Minibinder mutants against glycine cleavage system H protein

The target was glycine cleavage system H protein.

Target sequence: MVNVPEGLRYTKTHEWVNVEDGVATMGATDYAQSELGDITYIELPEPGTEVTQTEPMGVIESVKAASDVYAAVSGEVTEINQDVVDAPETVNSSPYDAWFVRIRMSNPEELDNLMNAEDYETYVAEQEGGH

Starting binder sequence: SSAEVAYALLETVRNLYKRLRKIMAEGAPESAVEELEGDILATMEIVKAEIQRYRYEPEARERLERLYHQLELGLDAVREELEEMRRRQ

In silico complex, binder last:
Amino acid sequence: MVNVPEGLRYTKTHEWVNVEDGVATMGATDYAQSELGDITYIELPEPGTEVTQTEPMGVIESVKAASDVYAAVSGEVTEINQDVVDAPETVNSSPYDAWFVRIRMSNPEELDNLMNAEDYETYVAEQEGGH
Amino acid sequence: SSAEVAYALLETVRNLYKRLRKIMAEGAPESAVEELEGDILATMEIVKAEIQRYRYEPEARERLERLYHQLELGLDAVREELEEMRRRQ
């Protein structure tokens, strides 16, 4: 069963987002880490980098797969989680604690483009082929 | 420096995984998969030596130990692929 916490927002490319005081904290979902398998490398943008919703901003690699990390919102990266970059396997064990970046949002209306937990659960179920 | 060594080994490990992912996606002769196994084993010996060399630098040692674990995962994956290929013969 895929863990999808309530209270977060979700992207179609399997990033989660928590927003507080105009700052978005984001990472990879439990579904994303389960599909990737054992994660071996993460590359994230430096603080000060401008990112745009839905555009690639980083890389996540596992033993079996490589994927882009997509910006969940537009804005300026204010912080990266160096602990996750240094120990990428924490994404596998604790995906919702293993945040990647914090972004000061430039366009809060973009949150309307993201899914809530219920919609994301439905979306993931459709990805698995309706088993 | 320990940072330069860890970075170089990380790049080596990333390239080993690129080879593994290509094999899984496209297939390869058994000999190419056996060569990858050998390269992983050789890299594990190098990382083990660097862990010993930097044993008194906790951050460097931990970084190298994580690389070693990543190589163990890659080795397991390569060996599973070899077993599957041999069963299909």

All structures and binding outcomes described here were predicted computationally, and none was measured.

1. The R14F/R66Y mutant's predicted affinity for the target fell sharply from that of the starting design, which served as the first parent. In the parent, R14 on helix 1 lay against target Y41 and formed a salt bridge with target E61, while R66 on helix 3 rested on target A87. The mutant could not be placed on the target with confidence. Phenylalanine cannot pair with a carboxylate, so loss of the salt bridge was a plausible cause, but the two mutations were not separated.

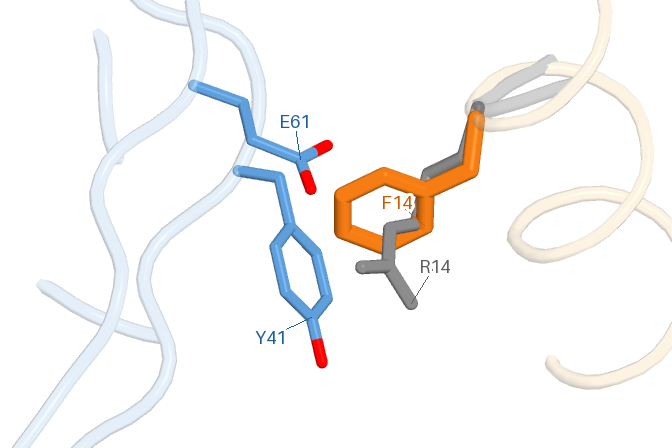
R14F laid onto the parent's pose near target Y41 and E61, with the old side chain in gray, the new one in orange and target residues in blue. The close-ups each come from a single predicted structure, whose polar contacts are dashed; some don't hold up in repeat predictions, and the text doesn't count them.

2. The L10K/R14Q mutant was predicted to bind the target far worse than the parent. Binder L10 and R14, a turn apart on helix 1, had both packed against target Y41, and no reliable binding mode emerged once they were replaced. Lysine brought a charge to a hydrophobic contact, and glutamine removed the charge that had paired with target E61. Either could have accounted for the loss.

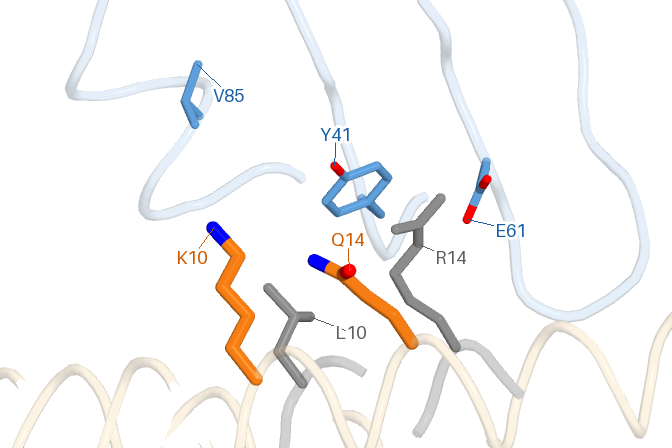
L10K and R14Q on the binder, with target Y41, E61 and V85.

3. Modelling of R21L/L73H indicated severely impaired binding. Binder R21 had donated a hydrogen bond to the backbone of target S62 and stretched along target V63, K64 and A65, while binder L73 touched target D38. The mutant's position on the target was uncertain. A leucine side chain has neither arginine's reach nor its hydrogen bond donors, which may explain the result, although the more polar histidine at position 73 could also have contributed.

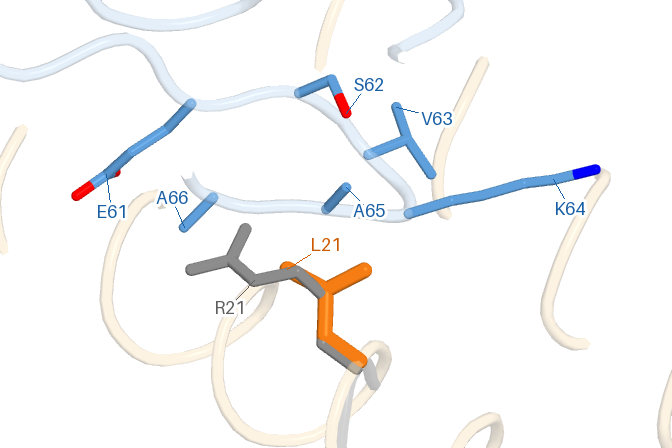
R21L laid onto the parent's pose, beside the target stretch from E61 to A66.

4. With G74Q installed, the design was expected to be a far inferior binder. G74, on binder helix 3, had made no lasting contact with the target, yet the mutant gave no dependable complex. Lost contacts therefore did not explain the outcome. One possibility was that the site had too little room for a side chain as large as glutamine.

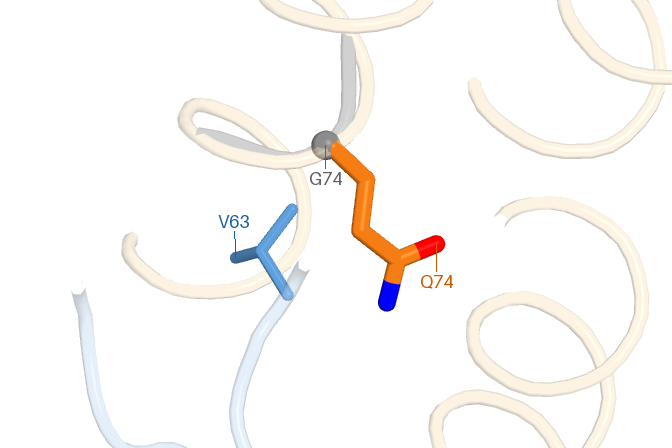
G74Q overlaid on the parent's pose, with target V63.

5. Swapping in R21L and R66W left a much weaker predicted binder, with no well-defined placement on the target. The mutations removed the arginine that bonded to the target S62 backbone and the one that lay on target A87. Both were positive charges facing a largely acidic protein, so hydrophobic replacements may have cost electrostatic attraction as well as fit. As in mutant 3, the share due to R21L was unknown.

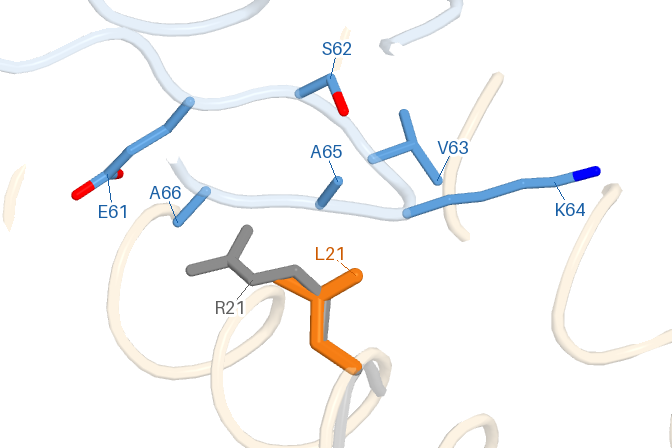
R21L overlaid on the parent's pose, with target E61, S62, V63, K64, A65 and A66.

6. The M24E/R66N mutant's computed affinity decreased greatly. In the parent, M24 leaned on target K64 and R66 on target A87, whereas the mutant had no trustworthy bound arrangement. Glutamate opposite lysine might seem a good match, but much of a lysine side chain is hydrocarbon, and nonpolar packing may have mattered more here. The shorter, neutral asparagine at binder position 66 was an equally possible cause.

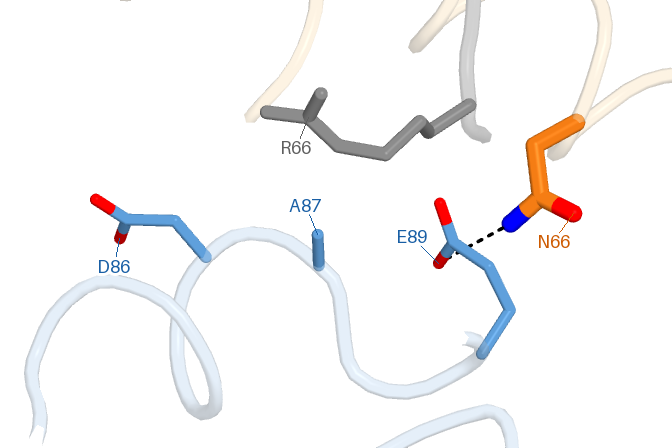
R66N on the binder, with target D86, A87 and E89.

7. The R14Y/Y17M mutant bound far worse in the prediction, and its docking was unresolved. Binder Y17 had covered target T40 and V63, a turn along the helix from the contacts of binder R14 with target Y41 and E61. Methionine could in principle supply nonpolar packing, but tyrosine at position 14 could not supply a salt bridge. That made R14Y the likelier cause on chemical grounds, though this pair could not settle the matter.

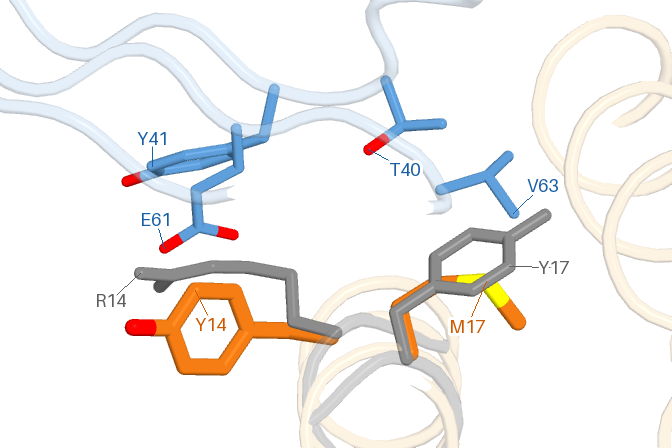
R14Y and Y17M laid onto the parent's pose, with target T40, Y41, E61 and V63.

8. Modelling of A25K/I46V indicated essentially unaltered binding. Neither binder position 25 on helix 1 nor position 46 on helix 2 held a persistent contact with the target, before or after mutation. The added charge and the smaller branched side chain were presumably tolerated because they lay outside the binding surface. The starting design remained the parent.

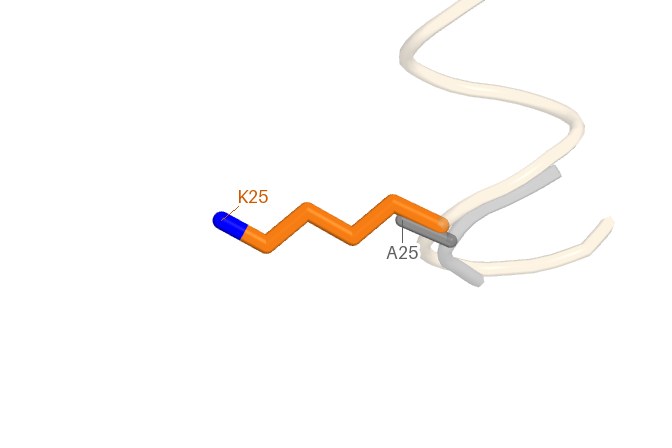
A25K on the binder, with no target residue close enough to be drawn.

9. With L20F and M24L installed, the design was predicted to be a far superior binder. On helix 1, L20 had only grazed target V63, whereas F20 packed against both V63 and K64 of the target loop. Binder L24 kept methionine's contact with target K64, and binder R21 shifted its packing, leaving target V63 and gaining target A66. The larger ring probably filled space that leucine had left open, although neither mutation was tested alone. Both were carried forward in the new parent.

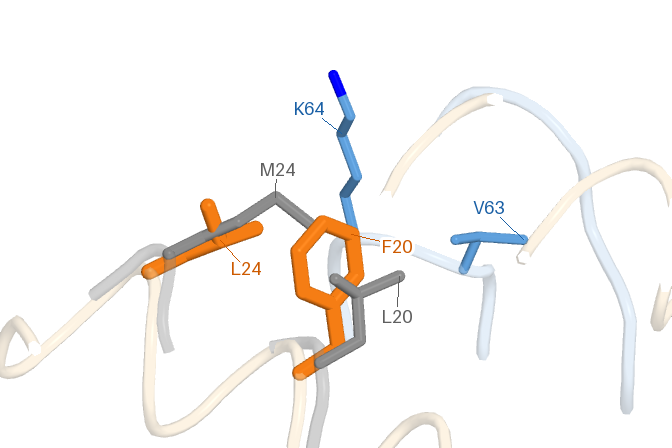
L20F and M24L on the binder, with target V63 and K64.

10. Swapping in L24E and A32V was expected to leave the binder much weaker than the new parent. Binder L24 had rested on target K64, while A32 on helix 2 had no regular target contact. No convincing complex was obtained for the mutant. As in mutant 6, the result suggested that glutamate was a poor substitute for nonpolar packing at position 24, but an effect of A32V on the binder's fold could not be excluded.

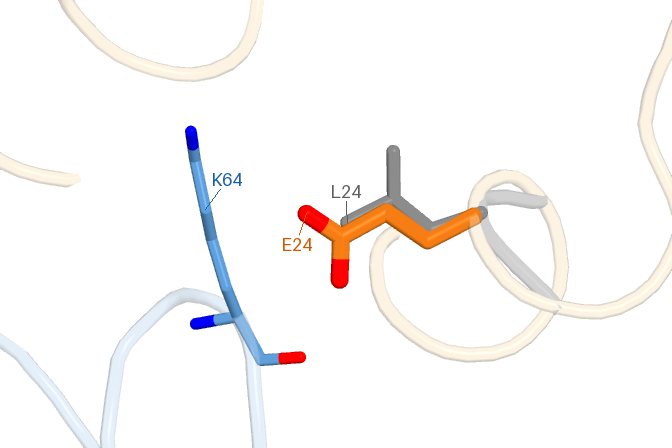
L24E laid onto the parent's pose, beside target K64.

11. The Y17R/F20Y mutant's predicted affinity dropped steeply. In the parent, Y17 and F20 both lay against target V63, and F20 also reached target K64. The mutant did not settle into a reliable orientation. A valine side chain offers no partner to a guanidinium or a hydroxyl, so the added polarity at either binder position may have been costly to bury.

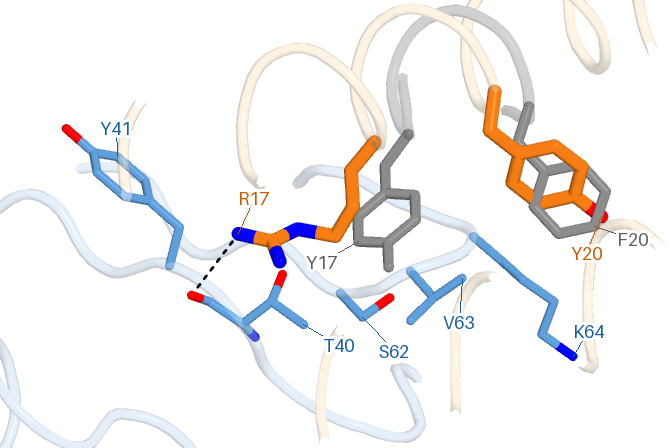
Y17R and F20Y on the binder, with target T40, Y41, S62, V63 and K64.

12. The R21I/Q70H mutant was computed to bind far worse, with no clear binding mode. Both of the original side chains had hydrogen bonded to the target backbone, binder R21 at target S62 and binder Q70, on helix 3, at target T40. Such bonds depend closely on distance and angle. An isoleucine side chain cannot form one, and histidine holds its polar atoms differently from glutamine, so either or both anchors may have been lost.

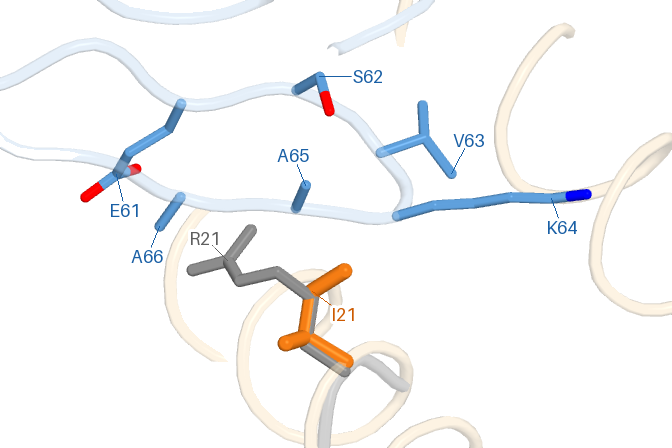
R21I overlaid on the parent's pose, alongside target residues E61 to A66.

13. Modelling of R66F indicated strongly impaired binding. In this parent, R66 packed against target A87 and also formed a salt bridge with target E89, whereas F66 merely brushed that glutamate. Because the mutation was made alone, the loss could be assigned to binder position 66. The acidic patch appeared to favor a long, positive side chain, consistent with the poor results of the pairs containing tyrosine, tryptophan or asparagine there.

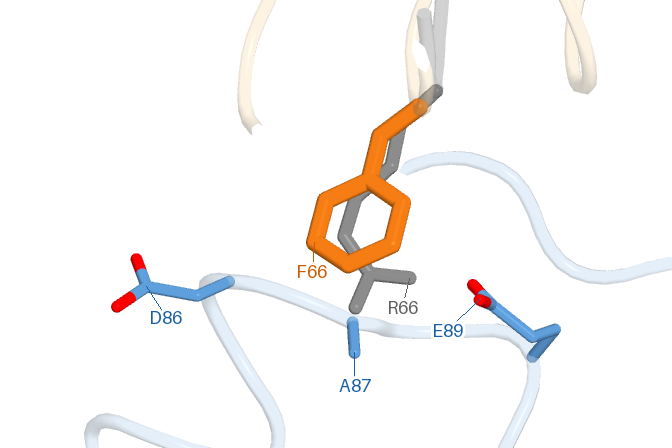
R66F on the binder, with target D86, A87 and E89.

14. With Y17M installed, the design was modelled as a superior binder. M17 kept tyrosine's contact with target V63. Elsewhere, binder R21 gained a salt bridge with target E61, and binder F20 lost its contact with target K64. A slimmer, nonpolar side chain may have suited the valine and let neighboring residues resettle. The result also pointed to R14Y as the problem in mutant 7, although the parents differed. Y17M was carried forward.

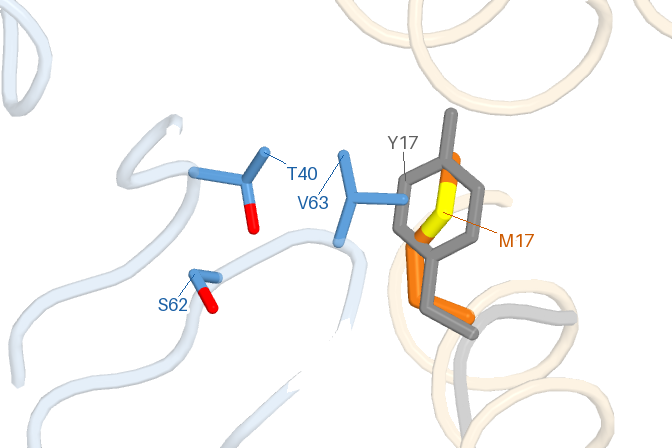
Y17M on the binder, with target T40, S62 and V63.

15. Swapping in F20W and L73V left the binder much weaker in the prediction. Binder W20 still lay on target V63, and binder V73 kept the contact with target D38 while adding one with target V63. The contacts thus did not explain the loss. Tryptophan may have been too bulky, or the β-branched valine may have been less favorable than leucine in helix 3.

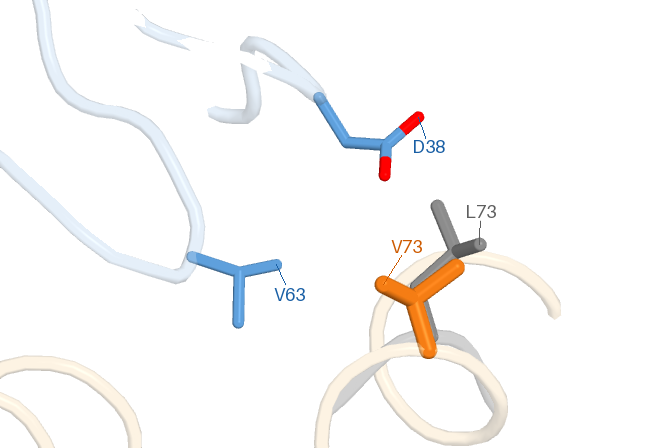
L73V on the binder, with target D38 and V63.

16. The E11M mutant's predicted affinity was roughly maintained. E11, on binder helix 1, had no stable contact with the target, and methionine made only a glancing one with target Y41. The position seemed too peripheral for the extra hydrophobic surface to matter, and the mutation was not kept.

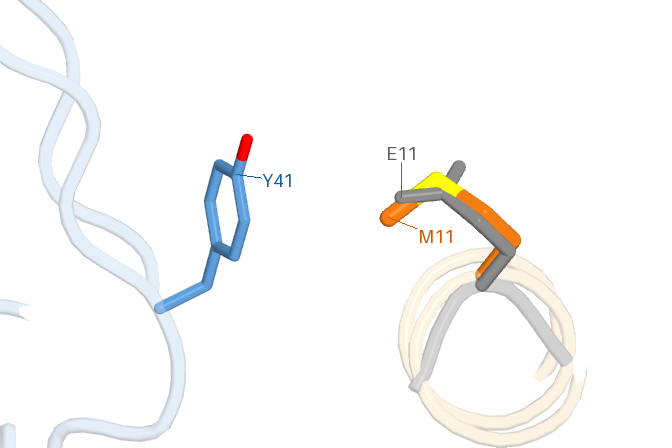
E11M on the binder, with target Y41.

17. The M17L/E59V mutant was expected to bind the target better than the parent. Binder L17 held on to target V63 and added packing against target T40, while position 59 on helix 3 had no sustained target contact as either glutamate or valine. Leucine may have fitted between the two target residues more snugly than methionine. E59V could also have helped indirectly, by removing a negative charge from the binder of an acidic target. Both mutations were carried forward.

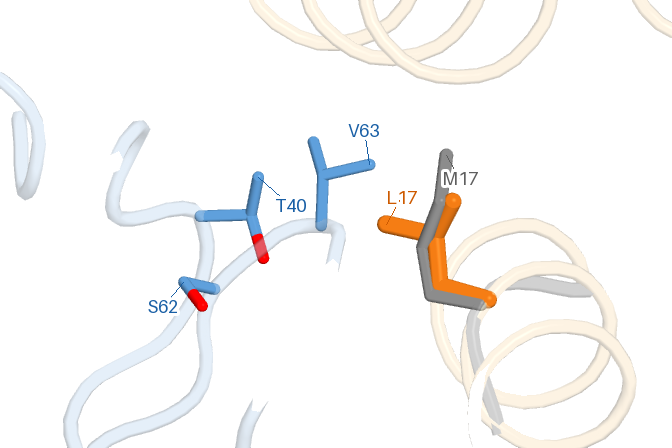
M17L on the binder, with target T40, S62 and V63.

18. Modelling of R14M indicated greatly impaired binding. In the parent, R14 packed against target Y41, hydrogen bonded to it and formed a salt bridge with target E61. The mutant could not be docked reliably and was not kept. Methionine preserves a long, flexible chain but lacks the guanidinium, which suggested that the polar interactions were essential. The earlier pairs containing R14F, R14Q or R14Y fitted this reading.

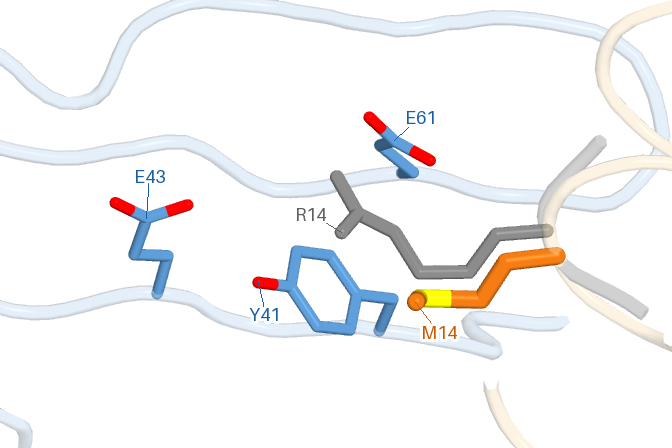
R14M on the binder, with target Y41, E43 and E61.

The best design overall was mutant 17, which carried Y17L, L20F, M24L and E59V relative to the starting design and was predicted to bind far better than it, with a confidently modelled interface.

Final binder sequence: SSAEVAYALLETVRNLLKRFRKILAEGAPESAVEELEGDILATMEIVKAEIQRYRYEPVARERLERLYHQLELGLDAVREELEEMRRRQ

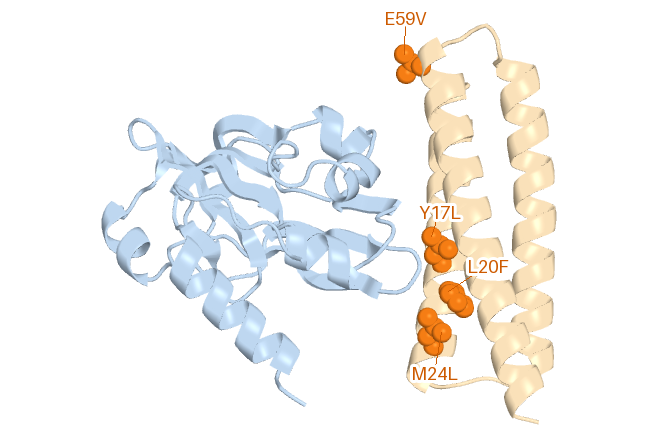
The whole final complex, with the target in pale blue, the binder in pale orange and the side chains that differ from the start as orange spheres.

Taken together, the predictions favored a nonpolar patch on binder helix 1, flanked by arginines. The best combination had leucine at position 17 against target T40 and V63, phenylalanine at 20 against target V63, and leucine at 24 against target K64. On one side, binder R14 paired with target E61 and joined binder L10 on target Y41. On the other, binder R21 engaged target E61 and the S62 backbone. On helix 3, the favored residues were arginine at 66 for target E89 and the D86 backbone, glutamine at 70 for the target T40 backbone, leucine at 73 against target D38, and glycine at 74.

Single mutations argued most clearly against replacing binder R14 or R66 with hydrophobic residues, and against a large side chain at 74. Paired mutations argued, less directly, against charged or more polar residues at binder positions 10, 17, 20 and 24, against tryptophan at 20, and against replacing R21, Q70 or L73. Changes at binder positions 11, 25 and 46 made little predicted difference.